A lone phenylalanine, the only aromatic residue in the binding site, sits in a loop of the target, ubiquitin-conjugating enzyme E2 G2. Glutamates lie nearby, along with a largely nonpolar sheet and the end of the chain. The binder was a three-helix miniprotein of 73 residues. All structures and binding changes here are computational predictions, not observations.

Target sequence: QAFTWSKQIFHLLIELTLNPPEGIVAGPMNEENFFEWEALIMGPEDTCFEFGVFPAILSFPLDYPLSPPKMRFTCEMFHPNIYPDGRVCISILHAPGDDPMGYESSAERWSPVQSVEKILLSVVSMLAEPNDESGANVDASKMWRDDREQFYKIAKQIVQKSLGL

Starting binder: QSLFDELDEAADQLESVLSRARENGGELSDEDIEKLKAVLREAFALMQRAPASGEVSPASAFEFFRIILRRPR

The two are predicted to dock like this:
């Protein structure tokens, strides 16, 4: 792979290295392909997913930054904005003309000046404060609305599974 | 003293806490919860510093990632 085509991705890596967000580690899986990143996201303290360690893959399209990357958790997750297969469905990962979930008009969308740091912070924010903005996981969305106590119980089980418990 | 040694030690501490929890049916005592918090905070801080050090490979920065993924429930 010729990494000269990935100067935008190199800038993201440098920015993340200089200003890493708390509880987030991310970077290319190997030096041969900077379009595939791995990430570890720790659930924030005093939230329902606290101390969970959630691995994910961040995949950059060939036309990055015109199109957003895709993100998929590789561990079991239970969240309104995460499909059962791990794909993350939040507004910042969708361009204004690509609105599959009918996100609110005030929700921040993808633009070519977004950074991987902002994507990762948005993911942490959704873990810290779940909402039913998307219907990616219908069962999780319904439970978040209708049975918050059960949602928190399952979230705790998800955290335990992420730690191999 | 090396960053690699610190990462390796943090990985051992994490494994120790998790092994105790597995032996106790997945439950953590209040003491072990505080140990887990401290170890995770330190481990993430170390992993974040590893790429900038120039002395530790990117693979070493993700040692915890591999440990976590290789420890099924």
């Amino acid at each position: 792979q010729a990494f000269t085509w990935s100067k935008q991705i190199f800038h993201l890596l440098i920015e993340l290295t200089l200003n890493p967000p708390e509880g987030i580690v991310a970077g290319p899986m190997n030096e041969e392909n900077f379009f595939e990143w791995e990430a570890l996201i720790m659930g924030p303290e005093d939230t329902c997913f606290e101390f969970g360690v959630f691995p994910a893959i961040l995949s950059f399209p060939l036309d990055y930054p015109l199109s957003p990357p895709k993100m998929r958790f590789t561990c079991e997750m239970f969240h309104p904005n995460i499909y059962p297969d791990g794909r993350v469905c939040i507004s910042i990962l969708h361009a204004p003309g690509d609105d599959p979930m009918g996100y609110e008009s005030s929700a921040e969308r993808w633009s070519p000046v977004q950074s991987v740091e902002k994507i990762l912070l948005s993911v942490v924010s959704m873990l810290a404060e779940p909402n039913d903005e998307s219907g990616a996981n219908v069962d999780a969305s319904k439970m978040w609305r209708d049975d918050r106590e059960q949602f928190y119980k399952i979230a705790k089980q998800i955290v335990q599974k992420s730690l191999g418990l | 003293q090396s960053l690699f040694d610190e990462l390796d030690e943090a990985a051992d501490q994490l494994e120790s806490v998790l092994s105790r929890a597995r032996e106790n049916g997945g439950e953590l005592s209040d003491e072990d919860i505080e140990k887990l918090k401290a170890v995770l905070r330190e481990a993430f801080a170390l992993m974040q510093r590893a790429p900038a050090s120039g002395e530790v490979s990117p693979a070493s920065a993700f040692e915890f990632f591999r440990i976590i993924l290789r420890r099924p429930r």

Each round changed the incumbent, the best binder so far, and was judged against it.

## Round 1

Leucine 18 to tyrosine and glutamine 48 to methionine were tested together. Leu18 had touched target Leu165, while Gln48 lay against target Pro20 and hydrogen-bonded to the backbone of Pro21 and Ile24. The variant underperformed badly in silico and had no reliable pose. Methionine cannot reproduce those amide bonds, though the bulkier tyrosine may have contributed.

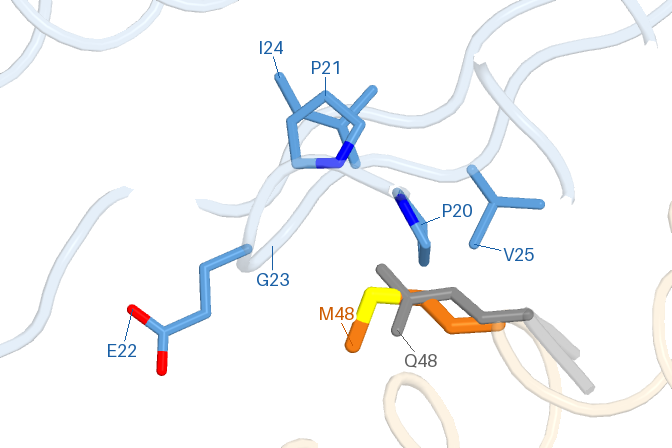
Glutamine 48 to methionine near target Pro20, Pro21 and Ile24, with the old side chain gray, the new one orange and target residues blue. Throughout, dashed lines are the polar contacts of just the one model drawn; only those that persist from model to model count as bonds in the text.

## Round 2

Changing lysine 37 to phenylalanine replaced a helix 2 residue that formed a salt bridge with target Glu45 and touched Phe51. Computed performance was essentially unchanged, so the incumbent stayed. The ring met both target residues, and binder Arg41 gained a bridge to target Glu22, perhaps offsetting the lost one.

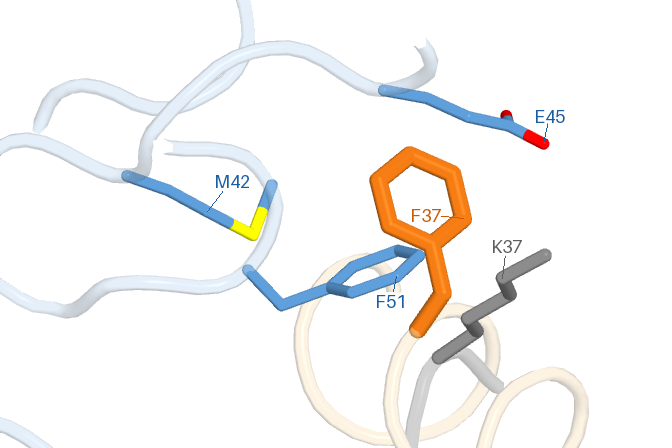
Lysine 37 to phenylalanine, with target Glu45 and Phe51.

## Round 3

The change was phenylalanine 44 to methionine. From helix 2, the ring had covered target Gly23, Ile24, Val25, Leu40, Met42 and Val53. This design underperformed in silico, and its placement was uncertain. A flexible chain probably fills that broad nonpolar patch less well than a flat ring.

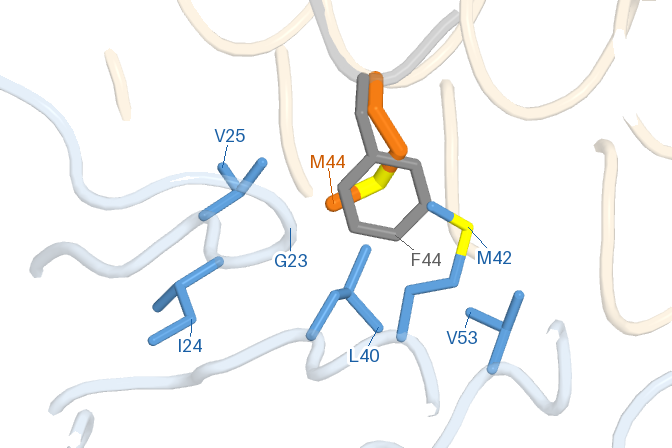
Phenylalanine 44 to methionine, with target Val25, Leu40, Met42 and Val53.

## Round 4

In helix 3, phenylalanine 62 to isoleucine replaced a ring resting on target Val25, Ala26 and Glu38. The variant outperformed the incumbent in silico and succeeded it. Ile62 touched target Val25, Glu38, Ala39 and Leu40, suggesting that a compact, branched side chain sat better on the sheet. The gain came despite the loss of binder Lys37's salt bridge to target Glu45.

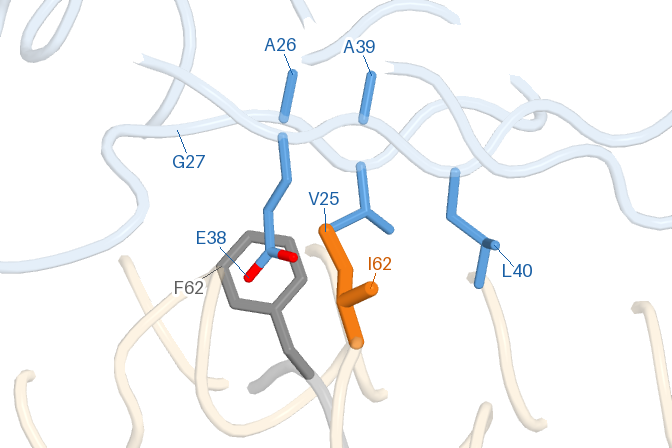
Phenylalanine 62 to isoleucine, with target Val25, Glu38, Ala39 and Leu40.

## Round 5

Arginine 22 to methionine accompanied arginine 41 to lysine. Arg22 had hydrogen-bonded to the backbone of target Gly164; Arg41 had paired with target Glu45 and touched Phe51. In silico, the pair underperformed. Lys41 kept both interactions, whereas Met22 only grazed target Gly164, making the lost hydrogen bond the likelier cause.

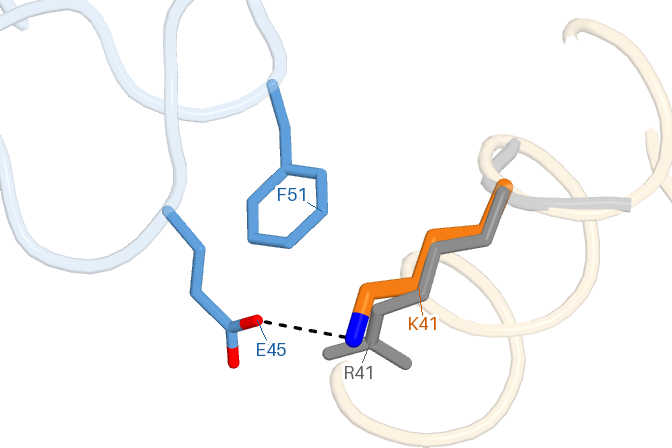
Arginine 41 to lysine, with target Glu45 and Phe51.

## Round 6

Phenylalanine 44 to histidine was combined with leucine 69 to alanine. Phe44 had covered the nonpolar sheet, and Leu69 had touched target Val53 and Leu163. The design underperformed severely in silico, with no dependable pose. A polar ring and a shortened side chain could each have eroded hydrophobic packing.

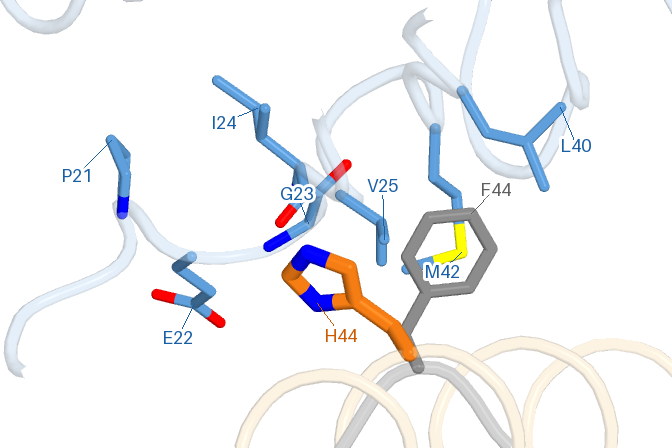
Phenylalanine 44 to histidine, overlaid on the earlier pose near target Ile24, Val25, Leu40 and Met42.

## Round 7

This round paired arginine 22 to asparagine with alanine 59 to glutamine. Arg22 had bonded to target Gly164, and Ala59 had touched target Met29. The result underperformed in silico by a wide margin. Gln59 added a hydrogen bond to the backbone of target Pro28, but Asn22 hardly reached Gly164 or Leu165. Arginine's length and hydrogen bonding may both have mattered.

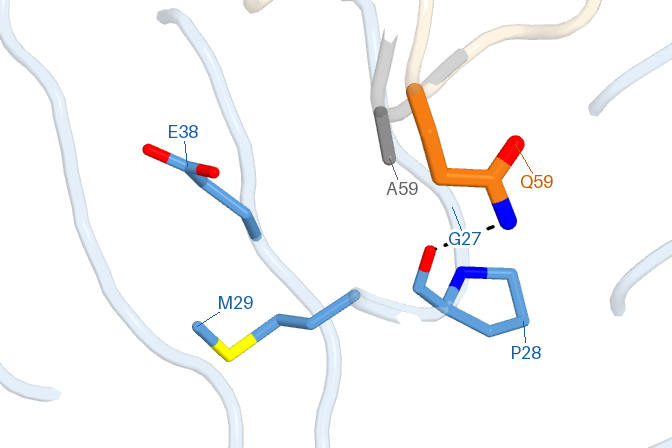
Alanine 59 to glutamine, with target Pro28 and Met29.

## Round 8

Glutamine 48 to tyrosine alone replaced the amide bonded to the backbone of target Pro21 and Ile24. It underperformed heavily in silico. Tyr48 nevertheless kept those bonds, added one to target Gly23 and touched Pro20, Glu22 and Val25. The contacts did not explain the loss, although the ring may have been awkward to accommodate.

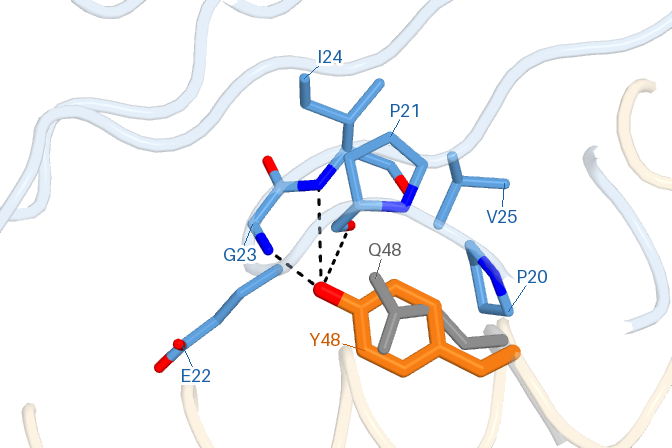
Glutamine 48 to tyrosine, with target Pro20 through Val25.

## Round 9

Alanine 59 to phenylalanine came with isoleucine 62 to leucine. Ala59 had touched target Met29, and Ile62 the sheet around target Val25 and Leu40. Together they underperformed in silico. Phe59 spread from target Pro28 to Glu31, while Leu62 merely brushed target Leu40. Either the ring displaced helix 3 or leucine's different branching fitted poorly.

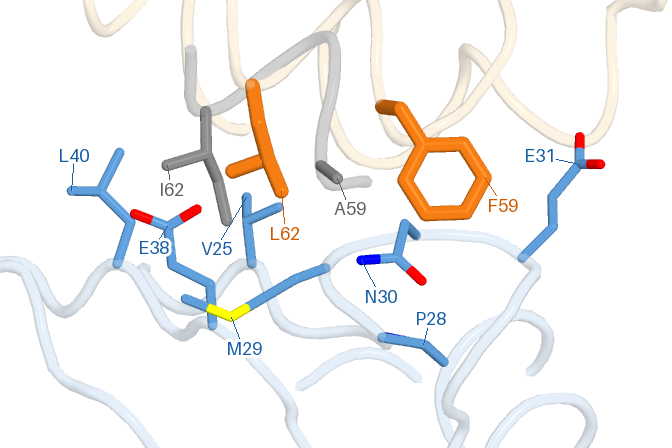
Alanine 59 to phenylalanine and isoleucine 62 to leucine, with target Val25, Met29, Glu31 and Leu40.

## Round 10

Leucine 36 to phenylalanine and phenylalanine 65 to tryptophan enlarged two side chains. Leu36 had grazed target Leu163, and Phe65 lacked a persistent contact. The variant underperformed in silico. Phe36 reached target Leu163 and Trp65 met target Leu40 and Val53, but binder Leu69 lost Val53, possibly through crowding.

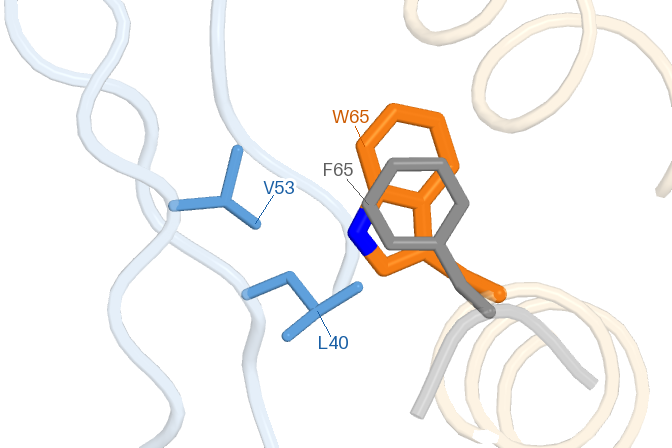
Phenylalanine 65 to tryptophan, with target Leu40 and Val53.

## Round 11

Leucine 40 to isoleucine altered a binder residue lying against target Phe51 and Leu163. It roughly matched the incumbent in silico and was not adopted. Ile40 kept both contacts and added target Met42, suggesting that either branched shape served here.

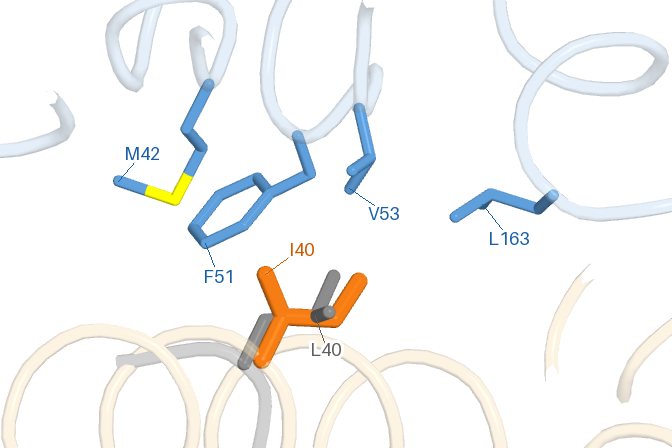
Leucine 40 to isoleucine, with target Met42, Phe51 and Leu163.

## Round 12

Arginine 22 to phenylalanine and phenylalanine 44 to leucine replaced, respectively, the donor to target Gly164 and the ring on the sheet. The design greatly underperformed in silico and could not be placed with confidence. Losing either the hydrogen bond or the broad ring could have been responsible.

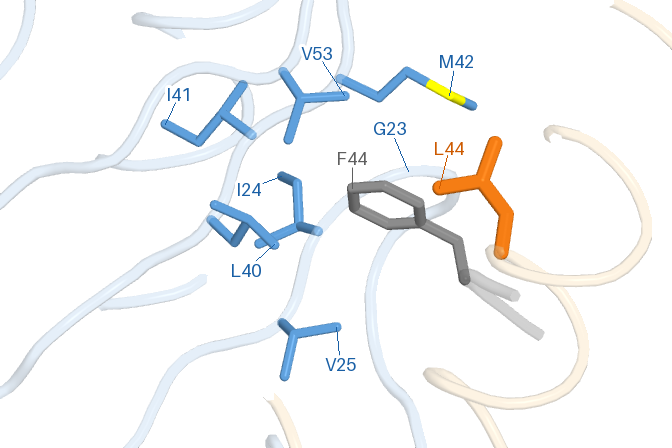
Phenylalanine 44 to leucine, overlaid on the earlier pose near target Val25, Leu40, Met42 and Val53.

## Round 13

Glutamine 1 to methionine and isoleucine 33 to lysine changed two residues without lasting target contacts. The pair outperformed the incumbent in silico and was carried forward. Met1 made no steady contact, while Lys33 lay against target Phe51. The binder's first loop also engaged, with the Gly26 backbone bonding to target Gln160 and Glu27 pairing with target Lys156. Lysine plausibly suited an aromatic ring among glutamates, but neither change was tested alone.

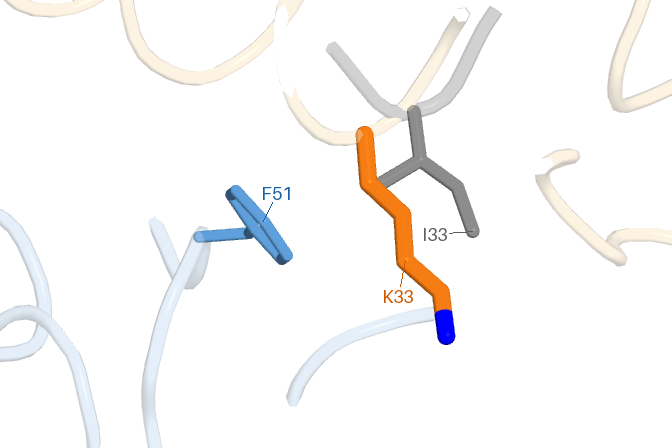
Isoleucine 33 to lysine, with target Phe51.

## Round 14

Phenylalanine 65 to valine and leucine 69 to serine shortened two helix 3 residues. Phe65 had by now settled on target Leu40 and Val53, and Leu69 on target Val53 and Leu163. In silico, the variant underperformed sharply. Val65 touched target Leu40 and Pro55, Ser69 scarcely met target Ser162, and binder Ile62 lost target Val25 and Ala39. The helix had probably lost hydrophobic support.

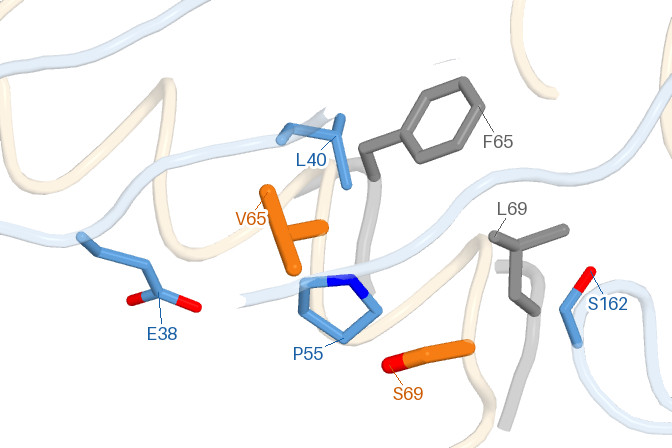
Leucine 69 to serine and phenylalanine 65 to valine, with the old binder overlaid on the new pose near target Leu40, Pro55 and Ser162.

## Round 15

Lysine 37 to arginine was tried with phenylalanine 65 to tyrosine. Lys37 had bridged to target Glu50 and touched Glu45 and Phe51; Phe65 had touched target Leu40 and Val53. The design performed on par in silico, leaving the incumbent in place. Arg37 retained target Glu50 and Phe51, while Tyr65 had no stable contact, suggesting that packing at position 65 was dispensable.

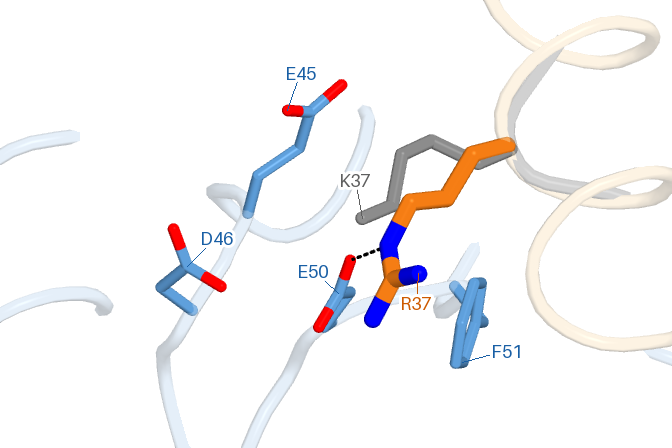
Lysine 37 to arginine, with target Glu45, Glu50 and Phe51.

## Round 16

Leucine 18 to methionine joined arginine 70 to glutamate. Leu18 had touched target Leu163 and Leu165, and Arg70 had no regular partner. This combination underperformed in silico. Met18 kept both contacts and Glu70 made none, but binder Phe65 and Leu69 lost target Val53, and binder Glu63 approached target Glu38. A shift of helix 3, with charge repulsion, may have been the cause.

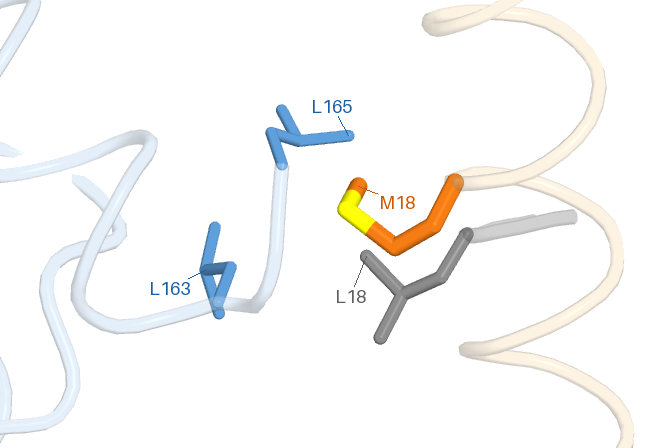
Leucine 18 to methionine, with target Leu163 and Leu165.

## Round 17

Lysine 37 to asparagine was combined with glutamine 48 to tyrosine. Lys37 had paired with target Glu50, and Gln48 had bonded to the backbone of target Pro21 and Ile24. The variant underperformed markedly in silico. Asn37 traded the salt bridge for a hydrogen bond to target Glu45, and Tyr48 bonded to the backbone of target Ile24 and Ala26. Given round 8, the tyrosine probably sufficed to cause the loss.

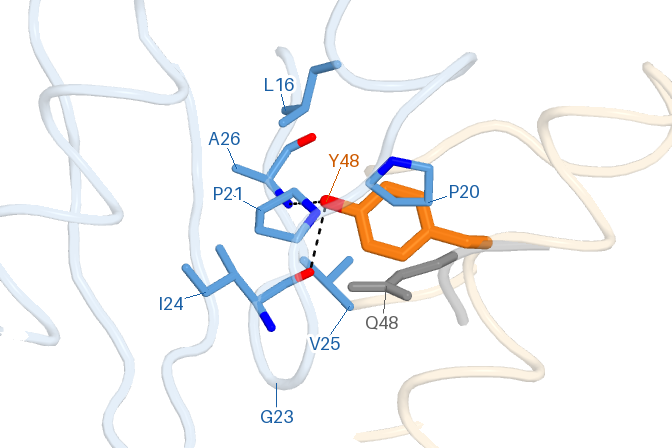
Glutamine 48 to tyrosine, with target Pro20, Pro21, Ile24 and Ala26.

## Round 18

Glutamate 27 to serine came with leucine 40 to alanine. Glu27 had paired with target Lys156, and binder Leu40 had rested on target Met42 and Phe51. The design underperformed the incumbent by far in silico. Ser27 had no steady contact and Ala40 only skimmed target Met42, so the lost salt bridge and lost packing could both have contributed.

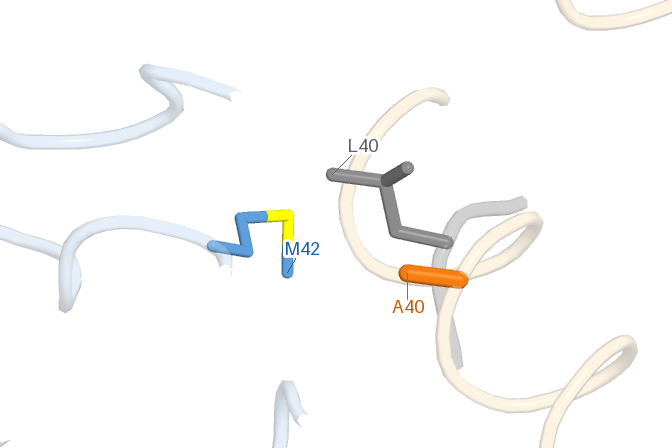
Leucine 40 to alanine, with the old binder overlaid on the new pose near target Met42.

## Round 19

Lysine 37 to arginine was paired with proline 58 to lysine. Lys37 had engaged target Glu45, Glu50 and Phe51, and Pro58, in helix 3, had touched target Gly27. The variant outperformed the incumbent in silico and replaced it. Arg37 held target Glu50 and Phe51, Lys58 lay on target Val25, and binder Ser53 reached target Glu31. Since Arg37 had featured in the neutral round 15, Lys58 was the likelier contributor, perhaps by resettling helix 3, though it was never isolated.

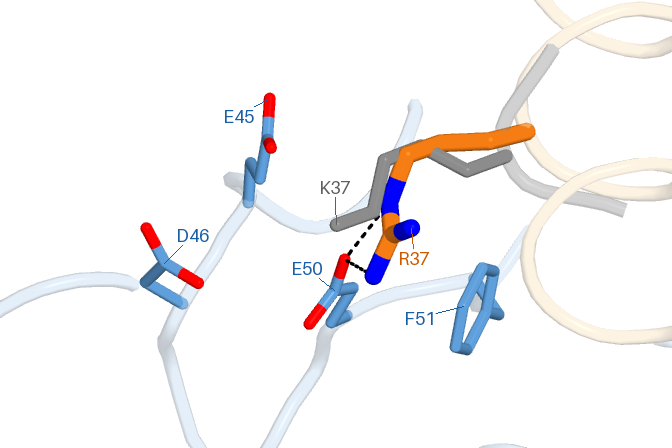
Lysine 37 to arginine, with target Glu45, Glu50 and Phe51.

## The resulting design

The round 19 design was the best overall. It far outperformed the start in silico, with a confidently predicted interface, and carried the new residues Met1, Lys33, Arg37, Lys58 and Ile62.

Final binder: MSLFDELDEAADQLESVLSRARENGGELSDEDKEKLRAVLREAFALMQRAPASGEVSKASAIEFFRIILRRPR

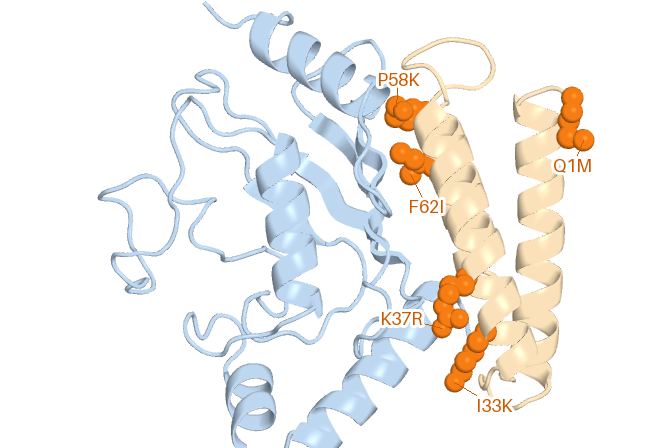
The final complex, with the target pale blue, the binder pale orange and side chains differing from the start as orange spheres.

## What the predictions favor

The predictions favored a hydrophobic center: binder Phe44 across the target's sheet, leucine or isoleucine at 40 against target Met42 and Phe51, and Ile62 on target Val25 and Leu40. Binder Leu18 and Leu69 covered target Leu165 and Leu163, respectively.

At the edges, they favored binder Gln48 and Arg22 hydrogen-bonding to exposed target backbone, and Glu27 facing target Lys156. Long, positive side chains at binder positions 33, 37 and 41 suited the region of target Phe51, Glu45 and Glu50, although 37 also tolerated phenylalanine. Lys58 on target Val25 had support only as part of a pair.

The changes to avoid were replacing binder Phe44 and putting tyrosine at 48. On the evidence of paired changes only, the predictions also disfavored replacing Arg22, shrinking 40 or 69, and enlarging 59. Added contacts alone did not reliably improve predicted binding.